# Mutating a minibinder against a peroxiredoxin

The starting design is a 64-residue helical minibinder, modelled against a thioredoxin-dependent peroxiredoxin from Phycisphaerae.

Target sequence: MATIEVGKKAPAFALHDGTGKERRLKDFLGRPVVLYFYPKDDTSGCTAEACQFRDAQPKFGKTTAVVLGVSPDDVESHRKFAAKHDLNFTLLADPPSSKGVPKVCDLYGVWQEKSMYGRKYMGVVRTTYLIDEAGKVARRWDKVKVPGHAEEVLEAVKEIRRGVPASAR

Starting design: GESEEEESRLQRALERFLKNTPREGLKEAINNEELLRRRLRRAGFKNPDVEDVQQVIENYLAQQ

Modelled complex:
Amino acid sequence: MATIEVGKKAPAFALHDGTGKERRLKDFLGRPVVLYFYPKDDTSGCTAEACQFRDAQPKFGKTTAVVLGVSPDDVESHRKFAAKHDLNFTLLADPPSSKGVPKVCDLYGVWQEKSMYGRKYMGVVRTTYLIDEAGKVARRWDKVKVPGHAEEVLEAVKEIRRGVPASAR
Amino acid sequence: GESEEEESRLQRALERFLKNTPREGLKEAINNEELLRRRLRRAGFKNPDVEDVQQVIENYLAQQ
């Protein structure tokens, strides 16, 4: 699947969080949503990213934005990851189907063919979507480099709160 | 070029690592970044992208 273009409606989803509660994108509409995709719980890069979002939660709270993290890990993995690192935002489980595909990662176009030394494999590409209050993609960061990312996303959230919607320009 | 020969060497090293590591060892490695890094260094990788290798291993195991 291709990534979702800026200005398009974010695809609907229903995923379970680390407590086992089902969460839908529509449950958060009316607020900006930061939907970020990462490869795997409790690795150094993914932990650094999650901790940056954790540490920025007071500032995200002032914007009313909600941060949601998505990976192919299951509910129990998310529960452990969140407990281990004192994560204070929602992690959503997108475990692979019987065909080995994490469906929501695929739906958002972040389950992609990658190459390592010529070997092809499918994997999650680290990607962040900023979804506005109406459910449209306001910004996308592709192939995210973790240092400084949460702060960059926070600044983008502040911009959409202050700004006229992109369609008015 | 020299970078093509290095990439070919790393490709062969990656393939040998996947083939010669028992399935249980690969399962262990996808859940232990420090262990995986140590094994990759022993296999000839100086500065491996461990996150990407973990995804390679997951893909490899899913095909078996």

The binder's helix 1 lies against the target's Met116, Tyr117 and Arg119. Helix 4 runs across the target's Pro39, Met116 and Tyr121, with salt bridges to Lys40, Lys114 and Arg126, while Glu33 in helix 3 hydrogen-bonds to the target's Ser44.

All structures and binding outcomes here come from computation, not measurement. Mutations are always in the binder, and each is made on the best design so far.

1. The design with L14F, E33N and Q63F binds better than the start: agree or disagree? Disagree; it is predicted to bind far worse. Phe14 in helix 1 keeps the target's Met116 and Tyr117 but loses Arg119. The shorter Asn33 touches Thr43 and gives up the hydrogen bonds to Ser44, and Phe63 finds no steady partner. The blame cannot be assigned to any one mutation.

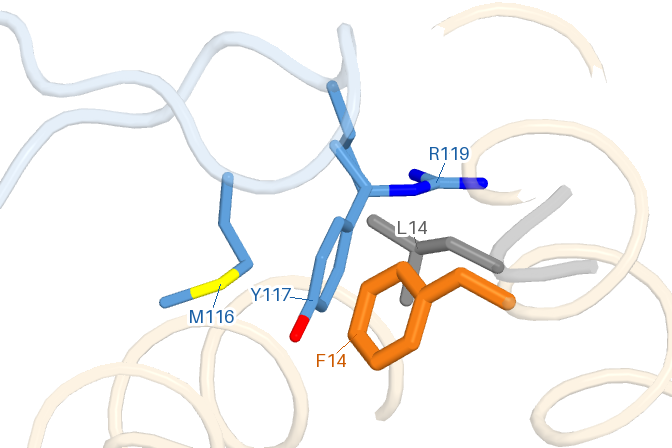
L14F beside the target's Met116, Tyr117 and Arg119, with the old side chain gray, the new one orange and target residues blue. The close-ups each come from a single predicted structure, whose polar contacts are dashed; the discussion ignores those that don't recur across predictions.

2. Does binding rise after Q11L? Yes, predicted binding rises, and Leu11 is kept. In helix 1, Gln11 rests on the target's Tyr117, whereas leucine lies against Arg119. The hydrocarbon stretch of an arginine offers a nonpolar surface, which probably suits leucine.

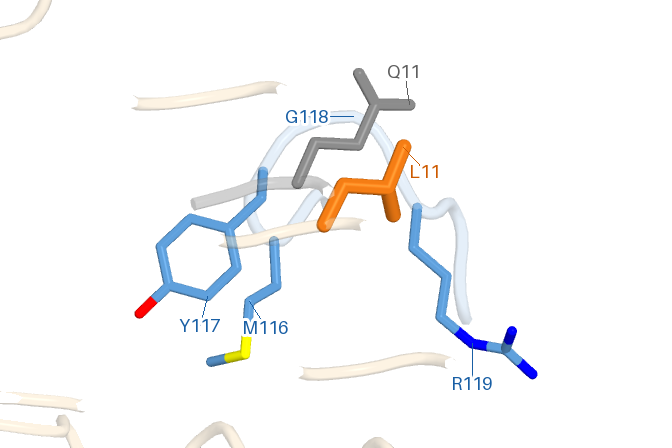
Q11L with the target's Met116, Tyr117, Gly118 and Arg119.

3. True or false: E51W strengthens binding? False; computed binding is much weaker. Glu51 in helix 4 touches the target's Pro39 and forms a salt bridge with Arg126. Tryptophan removes the charge and adds bulk, either of which could hurt, and the design has no reliable placement on the target.

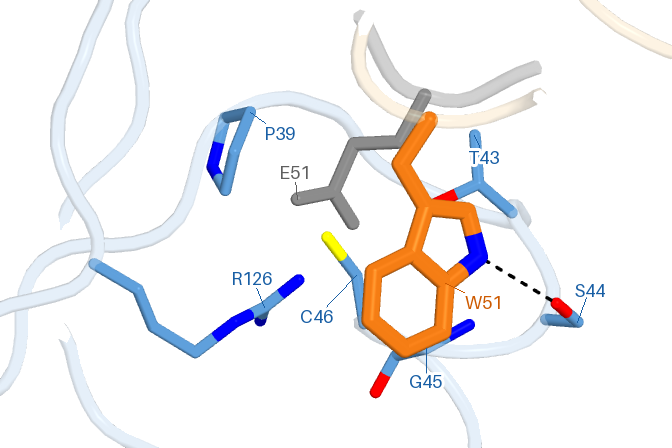
E51W with the target's Pro39, Thr43, Ser44, Gly45, Cys46 and Arg126.

4. What happens to binding if we introduce Q55I? It is predicted to decrease. Gln55 in helix 4 fits against the target's Pro39, Tyr121 and Gly123 and hydrogen-bonds to the Val124 backbone. Isoleucine keeps Pro39 and Tyr121 and adds Lys40, but its side chain cannot make that bond, a likely reason for the drop.

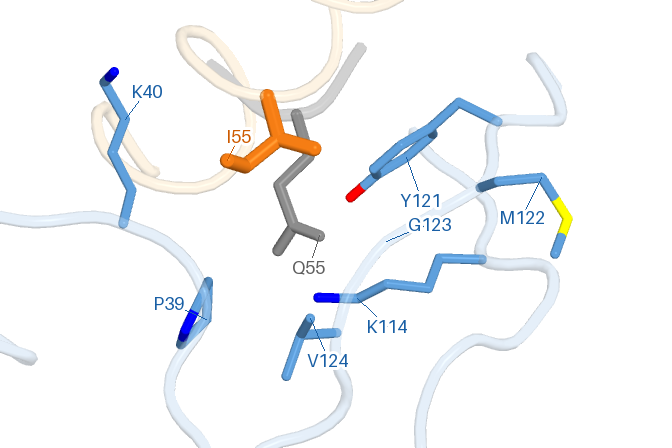
Q55I among target residues including Pro39, Lys40, Tyr121 and Val124.

5. The Q54I design binds better than the best design so far: agree or disagree? Agree, in the model it does, and Ile54 carries forward. Both side chains at this helix 4 position lean on the target's Lys40, and isoleucine may cover the lysine's carbon chain better. The gain comes even though the binder's Leu14 and Glu15 lose hold of Arg119.

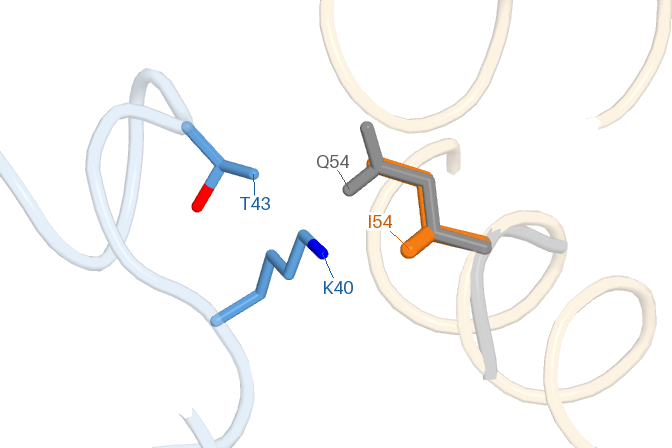
Q54I with the target's Lys40 and Thr43.

6. Does binding rise after L10M? No, the prediction stays about flat, so Leu10 remains. Leucine and methionine both pack against the target's Tyr117 from helix 1, and the ring seems about equally well served by either nonpolar chain.

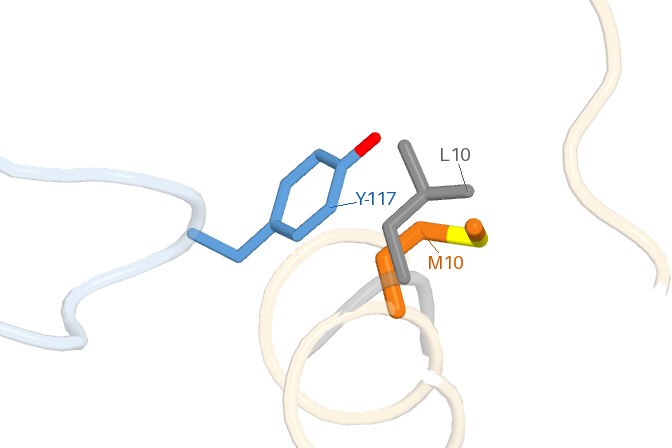
L10M with the target's Tyr117.

7. True or false: I30F strengthens binding? False; modelled binding gets weaker. Ile30 in helix 2 only grazes the target's Lys40. Phenylalanine makes fuller contact, but the binder's Gln55 loses the target's Gly123, so the larger ring may nudge helix 4 out of place.

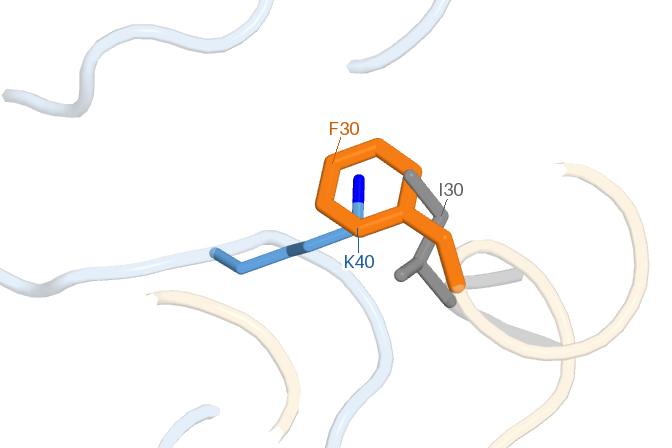
I30F with the target's Lys40.

8. What happens to binding if we introduce V53L? It is expected to stay about level, and Val53 stays. Both residues touch the target's Met116 from helix 4, and the extra carbon brings no new partner.

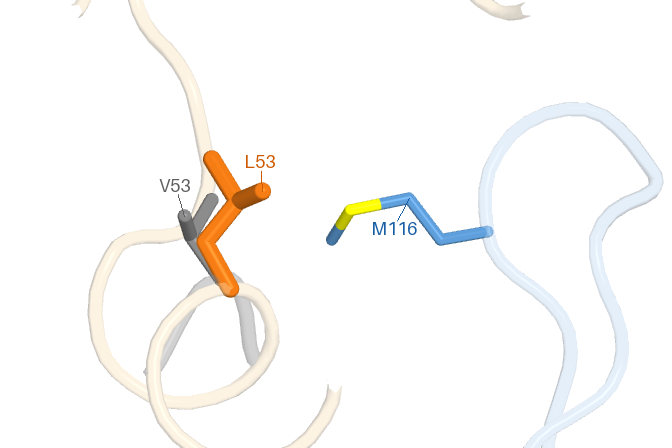
V53L with the target's Met116.

9. The design with E33Q, Q55M and E58M binds better than the best design so far: agree or disagree? Disagree; its predicted binding is far worse. Gln33 trades hydrogen bonds with the target's Ser44 for one with the Asp42 backbone. Met55 loses Pro39, Gly123 and the Val124 backbone bond, and Met58 cannot keep the salt bridge to Lys40. These losses come together, so their shares are unknown.

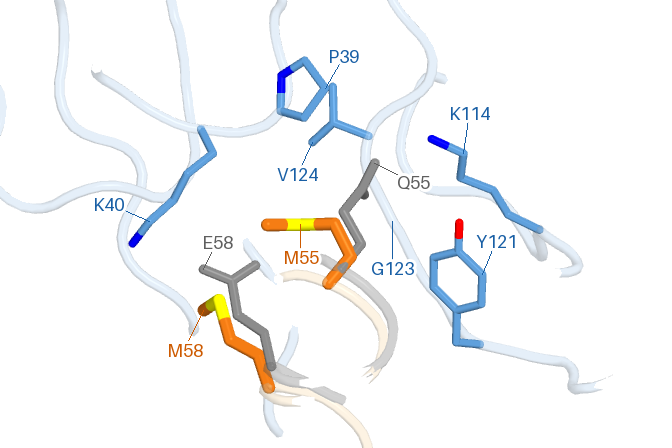
Q55M and E58M among target residues including Pro39, Lys40, Tyr121 and Val124.

10. Does binding rise after D52W? No, it falls sharply in the model. Asp52 in helix 4 pairs with the target's Lys114 and touches Met116, while tryptophan leaves both for Tyr121. The binder's Leu11 and Leu14 also lose contacts, suggesting that the ring unsettles helix 1 as well as costing a salt bridge.

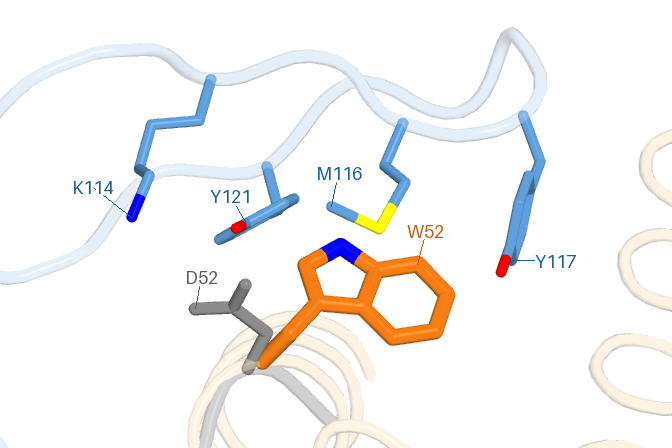
D52W with the target's Lys114, Met116, Tyr117 and Tyr121.

11. True or false: E2L, N59H and A62R together strengthen binding? True, predicted binding improves, and all three are kept. Glu2 and Ala62 have no steady partners, but Leu2, near the binder's N-terminus, reaches the target's Tyr117, and the long Arg62 in helix 4 reaches Gly100 and Trp111. His59 retains Asn59's contact with Tyr121 and adds packing and a backbone hydrogen bond with Met122. The wider footprint plausibly helps, though no mutation can be credited alone.

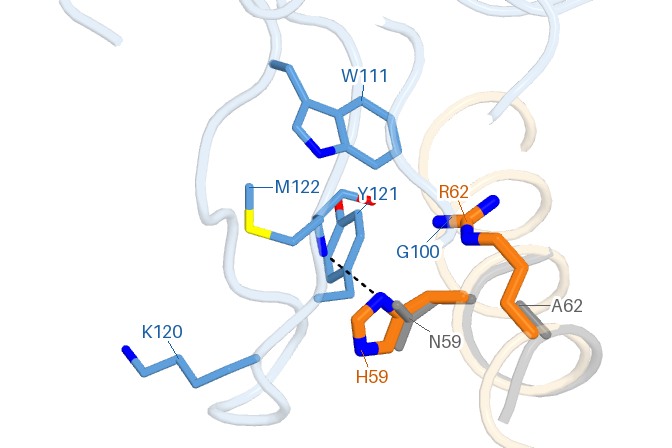
N59H and A62R with the target's Gly100, Trp111, Lys120, Tyr121 and Met122.

12. What happens to binding if we introduce E15F, E51L and R62L? Computed binding decreases greatly. Phe15 touches the target's Arg119 without the former salt bridge, and Leu62 no longer reaches Trp111. Leu51 sits against Pro39 and Thr43 but forfeits the Arg126 salt bridge and the hydrogen bonds that Glu51 now makes to Thr43 and the backbone of Gly45 and Cys46. That loss fits the E51W result, although the other mutations may contribute.

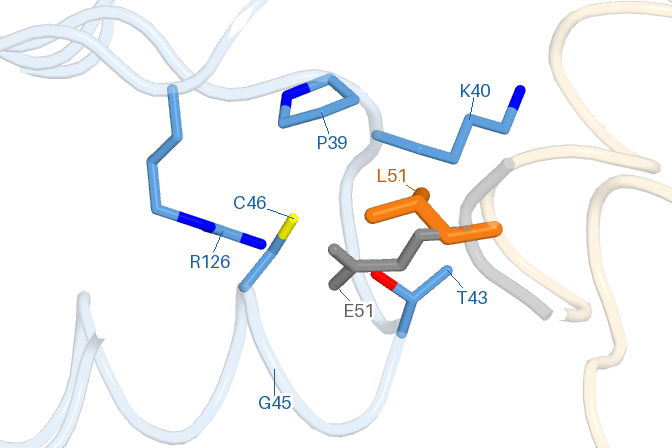
E51L among target residues including Thr43, Gly45, Cys46 and Arg126.

13. The L10I design binds better than the best design so far: agree or disagree? Disagree; it is modelled to bind worse. Isoleucine still meets the target's Tyr117, but the binder's Leu14 and Phe45 lose that ring, and Leu18 loses Arg119. Branching next to the backbone, which leucine and methionine lack, may disturb how helix 1 sits.

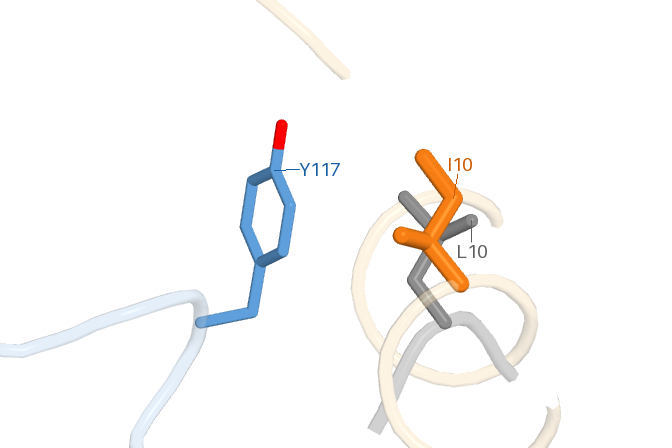
L10I with the target's Tyr117.

14. Does binding rise after L10V? No, predicted binding falls. Valine keeps the contact with the target's Tyr117, and the binder's Leu11 shifts toward that ring from Arg119. Leu14 loses Tyr117 and Leu18 loses Arg119, as with isoleucine, which supports the idea that branching at the beta carbon fits poorly here.

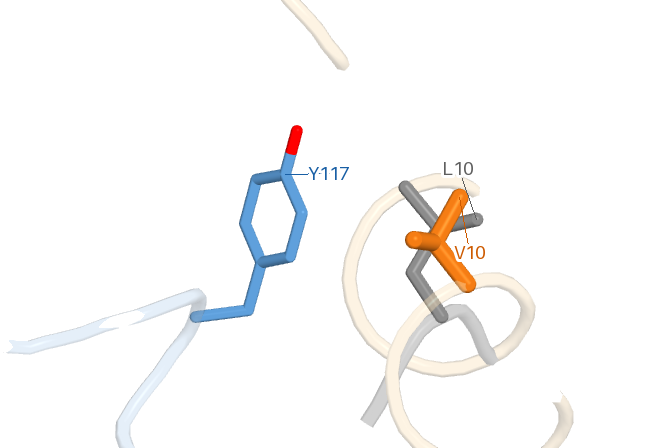
L10V with the target's Tyr117.

15. True or false: L14M strengthens binding? False; computed binding is essentially unchanged, and Leu14 is retained. Leucine packs against the target's Met116 and Tyr117, while methionine only brushes these and Arg119. The contacts do not explain why this looser fit costs so little.

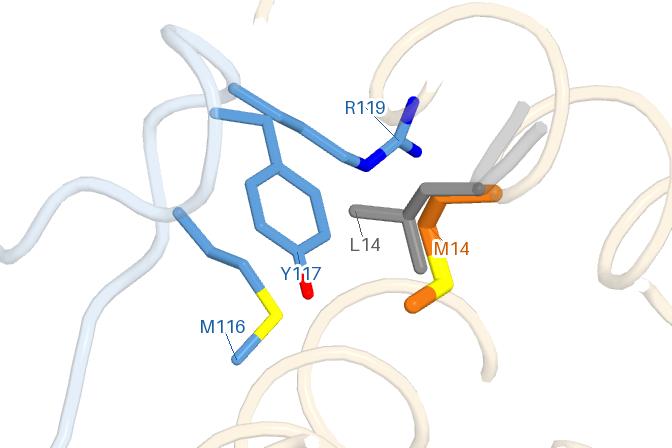
L14M with the target's Met116, Tyr117 and Arg119.

16. What happens to binding if we introduce E15R, D52A and V53M? It is predicted to decrease steeply. No trustworthy pose emerges, so only the old contacts offer clues. Arg15 puts a positive charge where glutamate pairs with the target's Arg119, Ala52 cannot pair with Lys114, and Met53 lengthens a side chain next to Met116. The charge changes are plausible causes, but neither is tested alone.

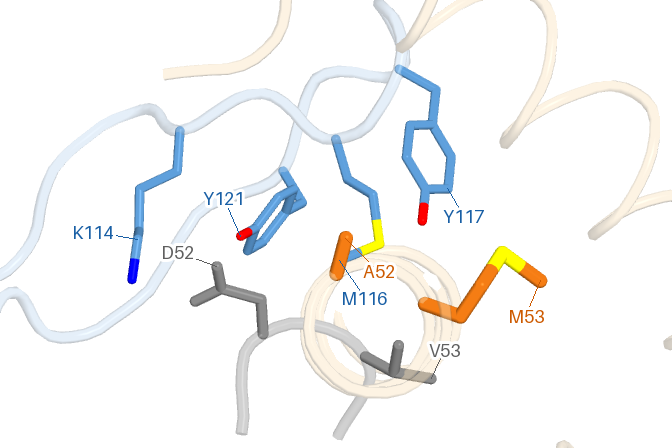
D52A and V53M, laid onto the earlier design's pose, with the target's Lys114, Met116, Tyr117 and Tyr121.

The best design overall is design 11, which carries E2L, Q11L, Q54I, N59H and A62R. It has a confidently modelled interface and is predicted to bind far better than the start.

Final design: GLSEEEESRLLRALERFLKNTPREGLKEAINNEELLRRRLRRAGFKNPDVEDVIQVIEHYLRQQ

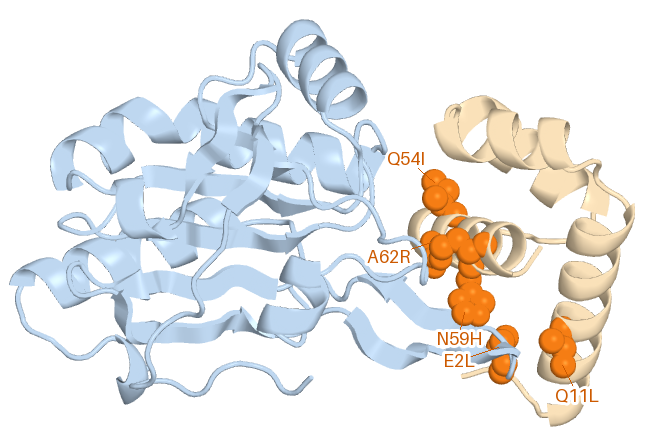
The final complex, with the target pale blue, the binder pale orange and side chains that differ from the start as orange spheres.

For this target, the predictions favor nonpolar cover over Met116, Tyr117 and the stem of Arg119. That means leucine at binder position 11, leucine or methionine at 10 and 14, and valine or leucine at 53. Isoleucine at 54 suits the target's Lys40, and Leu2, His59 and Arg62 are favored as a group that widens the interface.

They also favor keeping the binder's polar anchors: Glu51 for the target's Arg126 and the Thr43 to Cys46 stretch, Asp52 for Lys114, and Gln55 for the Val124 backbone. Glu15, Glu33 and Glu58 appear worth keeping too, though they are only changed in combinations. The predictions argue against isoleucine or valine at 10, bulky rings at 30, 51 and 52, and trading those polar anchors for nonpolar packing.